# Shaping a nanobody against UPF0235 protein EPO00_11490

How does a binder grip a surface where greasy side chains lie among charged ones? Covering hydrocarbon is usually favourable, but taking water away from a charge is costly unless a polar partner replaces it. The strands, loops and helices of this site on UPF0235 protein EPO00_11490, from Chloroflexota, pose both problems.

Target sequence: MSRPDDRARIPVRVTPRAGRDGIDGVVDGHLRVRVAVAPIDGAANAAVERLIGEALGIPPSSVATIRGARSRSKVIVIIGISPATITARWPGLVV

Starting nanobody: EVQLVESGGGVVQPGGSLRLSCAASGFTFDNILMYWYRQAAGIERELIASILNPDKIYYVDSVKGRFTISRDNSENTMYLQMNSLRAEDTGLYYCAAVDVLEFVRDSRGQDYWGQGTLVTVSS

Predicted starting complex, target first:
């Protein structure tokens, strides 16, 4: 079984209502992301997608929340990026 | 049974346009990531565009501004509008798809592929 190199998934844990948006690195195999907004609507998902896109130098339209849209525990798909690129950028992330 | 069928390929002059279609069946379409790949002679297939929904679209840099991917879920069809075609765009164009929810749950998620449609850009 092979995995395409043209997409990657990222497990994310969100800290809502933080003072500033940001990415805090990897904890327990998950990317820790702080957002200033409430975690329960599209604004939080858009903020996570933007932050990841900025960190990778890709547009947010290539970054999609596919699981956990109303949860602090989210799964993100990144289009056009290999899993190897993700693990090089964030070592310890379970992709 | 999942099936993907491409159409719309042909011969065009440089600067011309073509619209490719990919008819899909056997999916629950709310969660399908769909792709266009192309393969020029002697080169591995390359991803050129993909779409999950109208707000989540990817293009490789070489086609940005010239190609537009779209989908019509009521007809279960993805499209690739190709404008300002160049000789370098010649190749076999493939449609592919994956159910992202099944893929997310199970890392062994399966990609599905069409048979390809040929695009030739020549004077």
């Amino acid at each position: 079984m092979s995995r395409p190199d043209d997409r990657a998934r990222i497990p994310v844990r969100v800290t809502p209502r933080a003072g500033r948006d940001g990415i805090d690195g990897v904890v327990d195999g998950h990317l820790r992301v702080r957002v200033a907004v409430a975690p329960i609507d599209g604004a939080a998902n858009a903020a996570v997608e933007r932050l990841i896109g900025e960190a990778l130098g890709i547009p947010p339209s290539s970054v999609a929340t596919i699981r956990g849209a109303r949860s602090r525990s989210k799964v993100i798909v990144i289009i056009g990026i290999s899993p190897a690129t993700i693990t090089a950028r964030w070592p310890g992330l379970v992709v | 049974e999942v099936q993907l069928v491409e159409s719309g390929g042909g011969v065009v002059q440089p600067g011309g346009s073509l619209r490719l279609s990919c008819a899909a069946s056997g999916f629950t379409f709310d969660n399908i990531l769909m792709y266009w790949y192309r393969q020029a002679a002697g080169i591995e297939r390359e991803l050129i565009a993909s779409i999950l929904n109208p707000d989540k679209i990817y293009y490789v840099d070489s086609v940005k501004g010239r190609f537009t991917i779209s989908r019509d879920n009521s007809e279960n069809t993805m499209y690739l509008q190709m404008n300002s075609l160049r000789a370098e765009d010649t190749g076999l164009y493939y449609c592919a798809a994956v159910d992202v929810l099944e893929f997310v749950r199970d890392s062994r998620g399966q990609d599905y592929w069409g048979q390809g449609t040929l695009v030739t850009v020549s004077s």

All structures and binding effects here are computed, and none is measured. Residues are numbered sequentially along each chain, without an antibody scheme, and belong to the binder unless marked as the target's. Each variant is made from, and compared with, the working design, meaning the best so far.

## CDR2 at target I79 and G80

Is complex formation favoured or disfavoured by I57→L + Y58→W? Neither, in the prediction. Position 57 still only grazes target S61. Tryptophan covers target I79 and G80 as tyrosine does and also reaches target S62, so either ring seems to serve. The starting nanobody remains the working design.

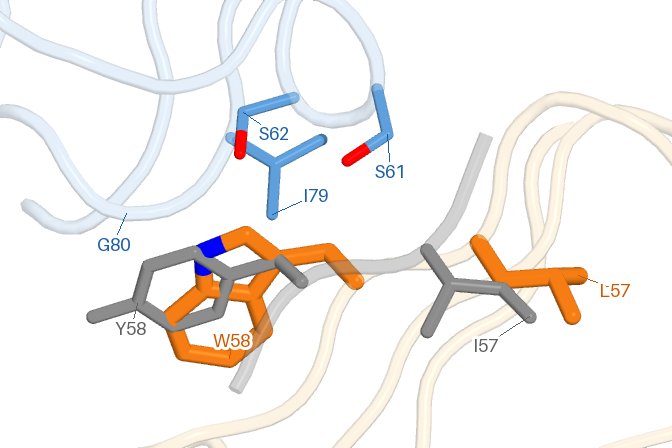
I57→L + Y58→W near target S61, S62, I79 and G80, with old side chains gray, new ones orange and target residues blue. The close-ups each come from a single predicted structure, whose polar contacts are dashed; the discussion ignores those that don't recur across predictions.

Suppose Y58→E is introduced: what happens to binding? It is predicted to weaken. Glutamate hydrogen-bonds to target S61 and S62 but leaves target I79 and G80. Bonds that compete with water probably cannot repay the lost ring packing.

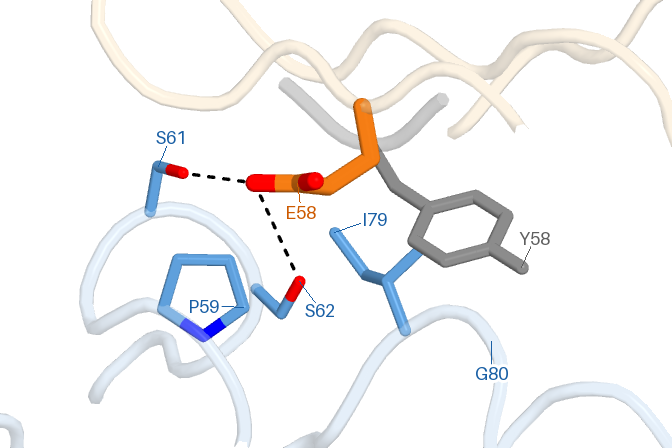
Y58→E near target S61, S62, I79 and G80.

## CDR3 along the target's strands

Is binding preserved, improved or reduced following V104→E + D111→F? Greatly reduced, by computation. V104 normally rests on target I66 and V75, while D111 forms a salt bridge with target R7. The variant cannot be placed reliably, and either the charge at a greasy patch or the missing ion pair could be responsible.

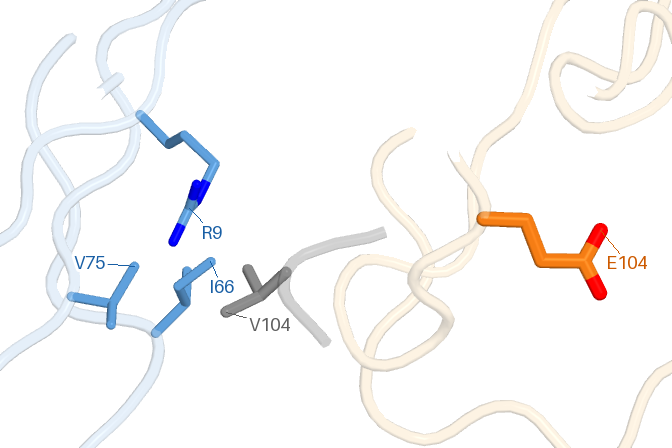
V104→E laid onto the earlier pose, with target R9, I66 and V75.

Should the V104→Y variant bind worse than the working design? Yes, it is expected to. Tyrosine leaves target I66 and V75 and merely brushes target H30. The binder shifts, gaining contacts through L33 and Y37 but pulling F103 off target R7. The ring may be too large for valine's place.

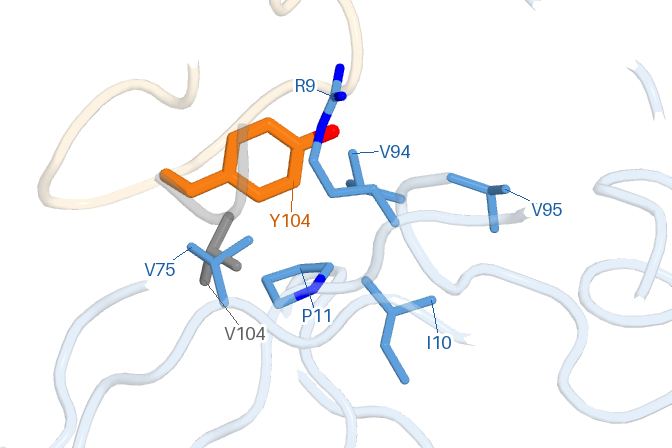
V104→Y near target R9, P11 and V75, with the old binder laid onto the new pose.

## CDR2 around target E49 and S61

Is the I57→S version a better binder than the working design? No, they are modelled as on par. Serine, like isoleucine, hardly meets target S61, suggesting that this side chain matters little. Nearby packing is traded: L33 replaces V100 on target I66, and L52 replaces L33 on target I79.

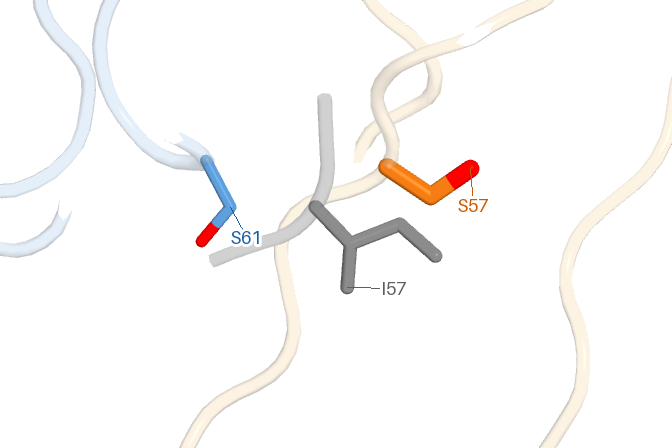
I57→S beside target S61.

Does K56→Q favour or disfavour the complex? It is predicted to disfavour it. Lysine pairs with target E49, donates hydrogen bonds to the backbone of target P60 and V63, and lies against target S61, V63 and A64. Neutral glutamine keeps only the contact with target A64, and new packing of Y37 on target P4 apparently cannot compensate.

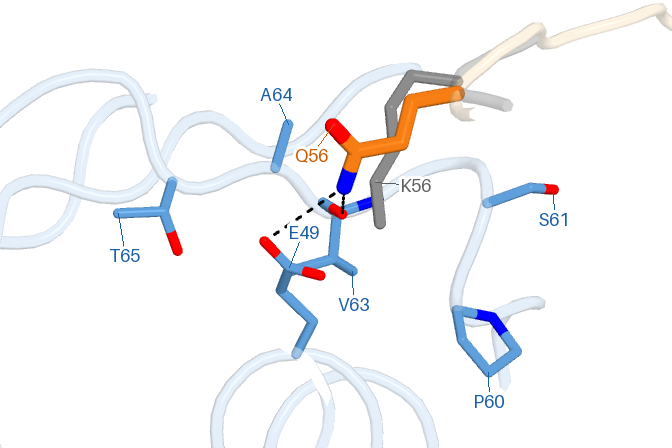
K56→Q among target E49, P60, V63 and A64.

What would Y58→K + R105→W do to binding? The prediction is a weaker complex. The ring over target I79 and G80 is removed, whereas R105 has no lasting contact to lose. That casts suspicion on position 58, but the variant's placement is uncertain and neither mutation is isolated.

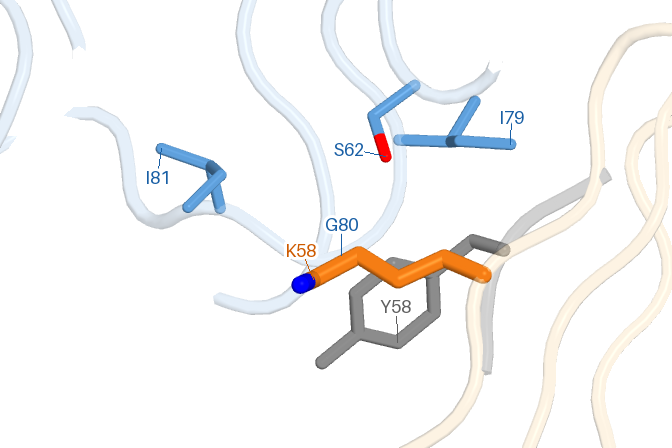
Y58→K near target S62, I79, G80 and I81.

## The charges at target R7 and E49

Does D111→T preserve, improve or reduce binding? It sharply reduces predicted binding. Threonine is polar but uncharged, so it cannot replace the salt bridge to target R7, and no dependable binding geometry emerges. This single mutation suggests that the ion pair anchors CDR3.

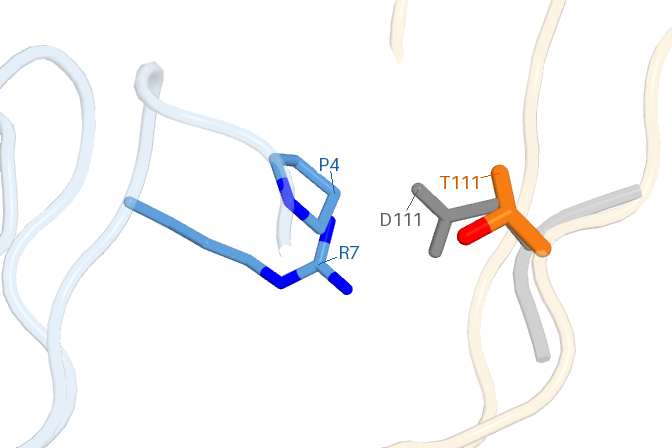
D111→T laid onto the earlier pose, with target P4 and R7.

Should we expect K56→L to bind worse than the working design? Yes, it is computed to be worse. Leucine retains only the packing against target A64. Since polar and greasy replacements both fall short, lysine's long reach and charged tip are probably what suit target E49 and the nearby backbone oxygens.

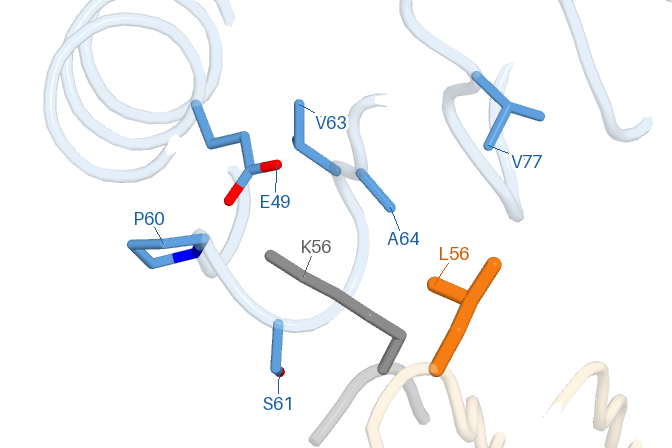
K56→L among target E49, P60, V63 and A64.

Does V98→Y + D111→L make a better binder? No, a far poorer one in the prediction, with no trustworthy pose. V98 only skims target R7 beforehand, while D111 pairs with it. Losing that charge could suffice, as D111→T suggests, so the tyrosine's own effect is unknown.

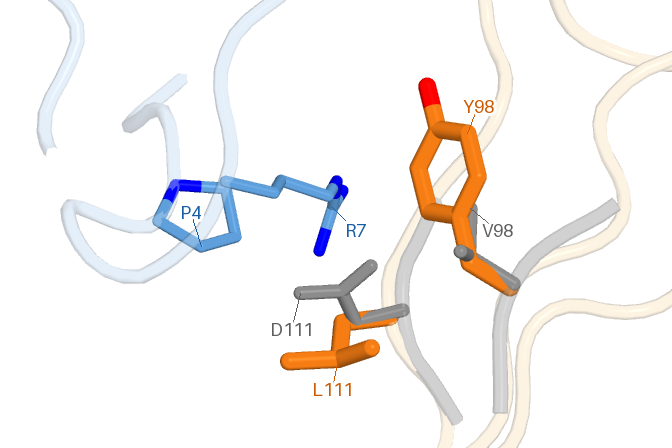
V98→Y + D111→L laid onto the earlier pose, with target P4 and R7.

## CDR3 and its neighbours, from target R3 to I79

Is complex formation favoured or disfavoured by V104→I? Favoured, as modelled. Isoleucine keeps valine's contacts with target I66 and V75 and reaches target R67, while a backbone hydrogen bond forms with target R9. One extra carbon may improve the fit without tyrosine's bulk. The working design now carries I104.

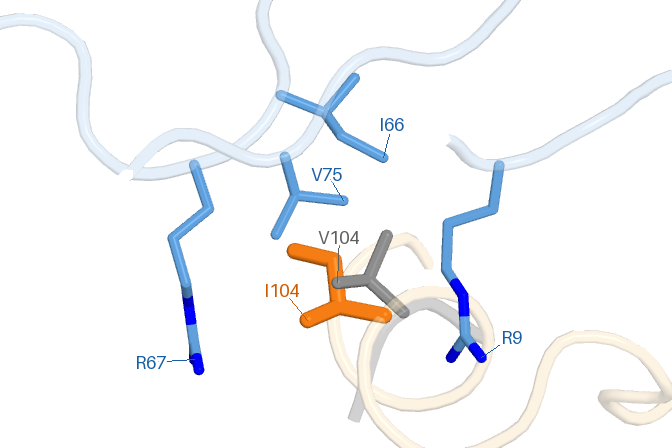
V104→I among target R9, I66, R67 and V75.

Suppose F103→V + G109→Y is added: how does binding respond? It is expected to weaken. F103 spans target R7, A8, R9, I66 and V77, whereas valine scarcely reaches target V75. Position 109 trades a glancing contact with target R7 for one with target R9. The binder shifts, and I104 loses its backbone hydrogen bond. The missing phenyl ring is a plausible cause, though the tyrosine may contribute.

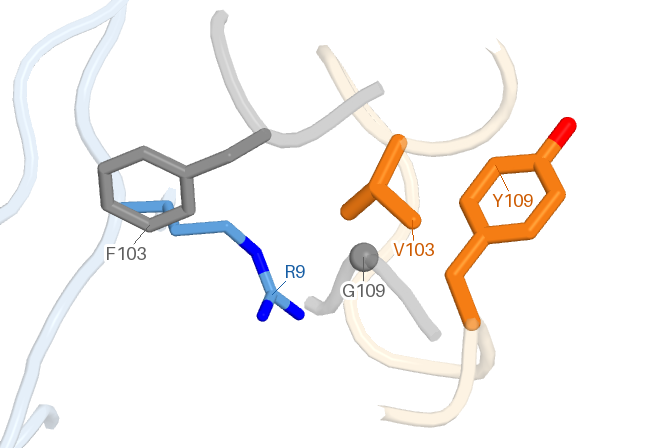
F103→V + G109→Y near target R9, with the old binder laid onto the new pose.

Is binding preserved, improved or reduced after L33→I + D111→N? Predicted binding falls steeply, and the pose is unresolved. L33, in CDR1, ordinarily leans on target I79, and its mutation cannot be judged separately. Asparagine has roughly aspartate's shape without its charge, so the result again fits a need for an acid opposite target R7.

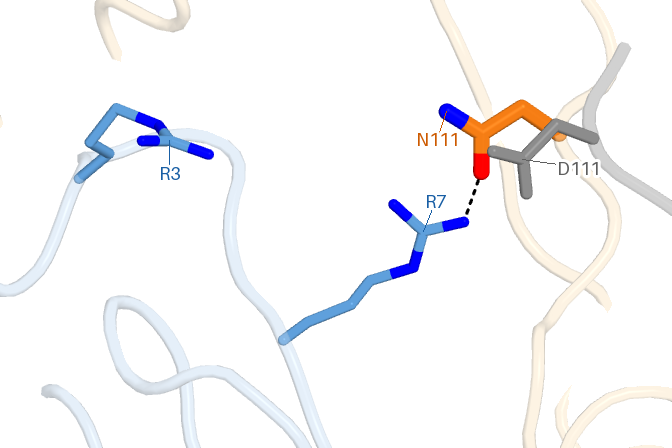
D111→N near target R3 and R7.

Should the S107→P variant bind worse than the working design? No, it is predicted to bind better. Serine barely reaches target R9 and V95, while proline settles against target R9 and gains a backbone hydrogen bond with target R3. Further hydrogen bonds link Y37 to target R7 and I57 to target S61. Proline's ring may steady CDR3 in a useful shape, and P107 is carried forward.

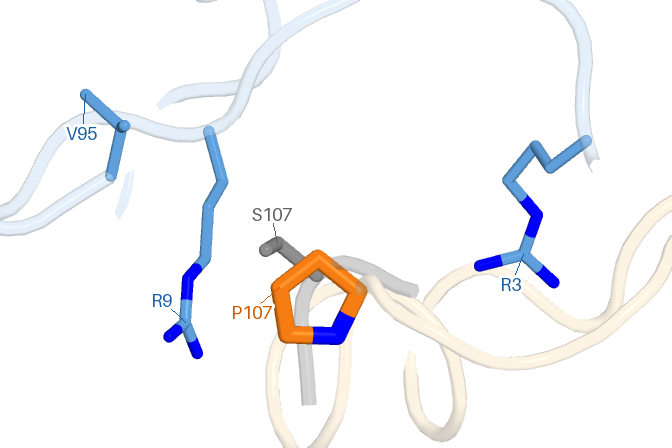
S107→P near target R3, R9 and V95.

Is the S50→D + I104→D version a better binder? No, it is computed to be far poorer, without a credible pose. S50, in CDR2, sits at the edge of target I79, and I104 nestles among target R9, I66, R67 and V75. Both mutations would bring charge close to hydrocarbon, which is probably costly despite the nearby arginines.

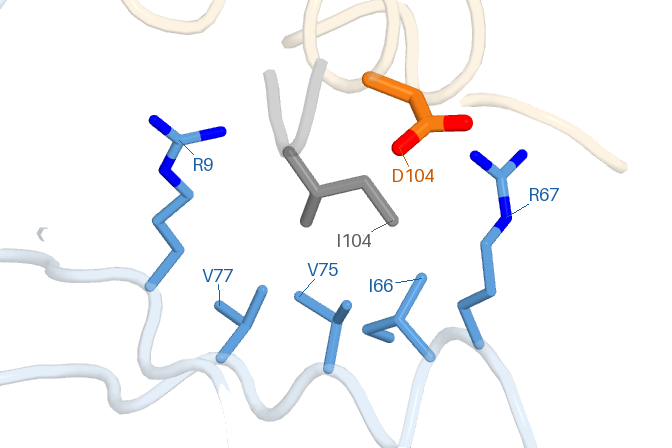
I104→D laid onto the earlier pose, with target R9, I66, R67 and V75.

Does Y35→V + G109→Q favour or disfavour the complex? It favours it in the prediction. Y35, in CDR1, gives up its packing and hydrogen bond with target R7, position 109 loses a faint touch on target R3, and neither new side chain holds a steady contact. These local changes do not explain the gain. Elsewhere, R105 gains a backbone hydrogen bond with target R9, F103 reaches target P4, and P107 swaps its bond to target R3 for packing. Both mutations join the working design, with the credit unassigned.

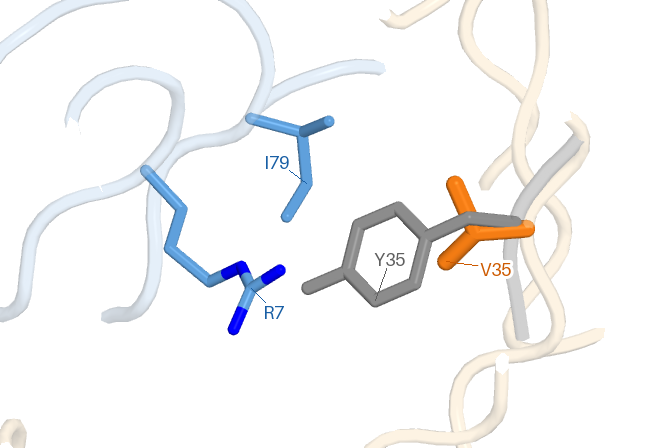
Y35→V near target R7 and I79.

What happens if I104→V now restores the original residue? Predicted binding changes little. Valine loses packing against target R9 but keeps the backbone hydrogen bond to it, along with contacts to target I66, R67 and V75. The mutations adopted since V104→I may have made the extra carbon less important. I104 stays.

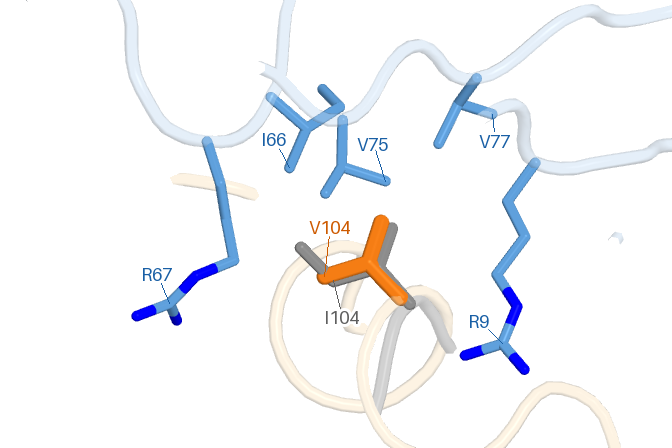
I104→V among target R9, I66, R67 and V75.

Does F103→M + P107→A preserve, improve or reduce binding? It greatly reduces modelled binding. F103 lies across target P4, R7, A8, R9 and V77, and P107 against target R3 and R9. Neither replacement maintains a contact, and R105 loses its bond to target R9. Both rings may help seat the loop, but their shares cannot be separated here.

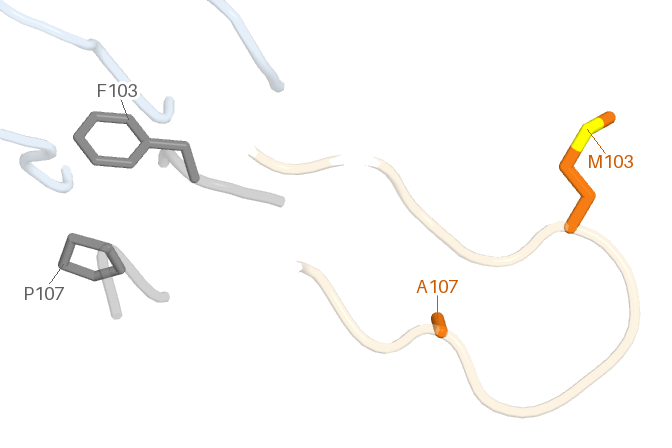
F103→M + P107→A, with the old binder laid onto the new pose.

Should F103→L alone bind worse than the working design? Yes, far worse by prediction. Leucine keeps only the contact with target R7, while I104's packing and R105's hydrogen bond at target R9 both disappear. Being hydrophobic seems insufficient here: the broad, flat ring probably also positions its neighbours.

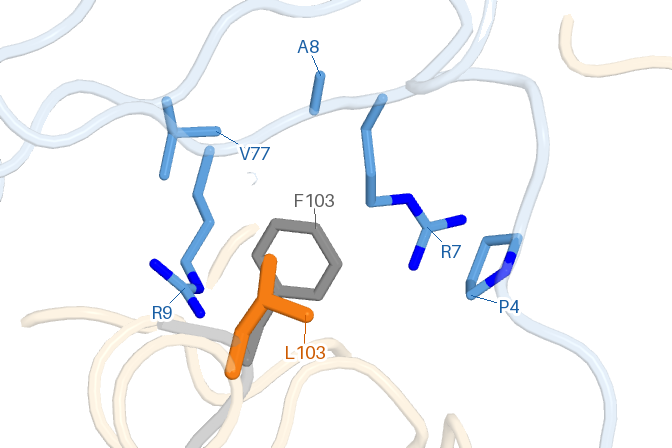
F103→L among target P4, R7, A8, R9 and V77.

## The whole interface

The best design carries Y35→V + V104→I + S107→P + G109→Q. It is predicted to bind far better than the starting nanobody, with a confidently modelled interface.

Final sequence: EVQLVESGGGVVQPGGSLRLSCAASGFTFDNILMVWYRQAAGIERELIASILNPDKIYYVDSVKGRFTISRDNSENTMYLQMNSLRAEDTGLYYCAAVDVLEFIRDPRQQDYWGQGTLVTVSS

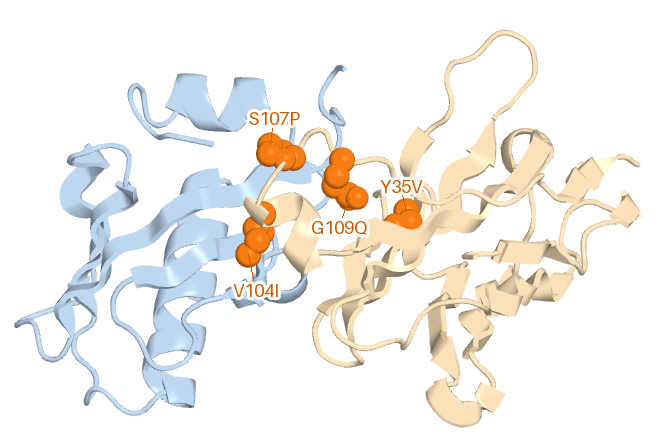
The final complex, with the target pale blue, the binder pale orange and side chains that differ from the start as orange spheres.

The predictions favour a binder that combines close packing with matched charges. Aspartate at 111 pairs with target R7, and lysine at 56 meets target E49 and nearby backbone. Phenylalanine at 103 covers the target strand from R7 to R9, a branched hydrocarbon at 104 fits target I66 and V75, and an aromatic ring at 58 lies over target I79 and G80. Proline is favoured at 107, as are V35 and Q109 taken together, while position 57 appears tolerant.

The same predictions argue against neutralising either salt bridge, replacing the ring at 103 with an aliphatic chain, putting charge at 58 or 104, or crowding 104 with a large ring.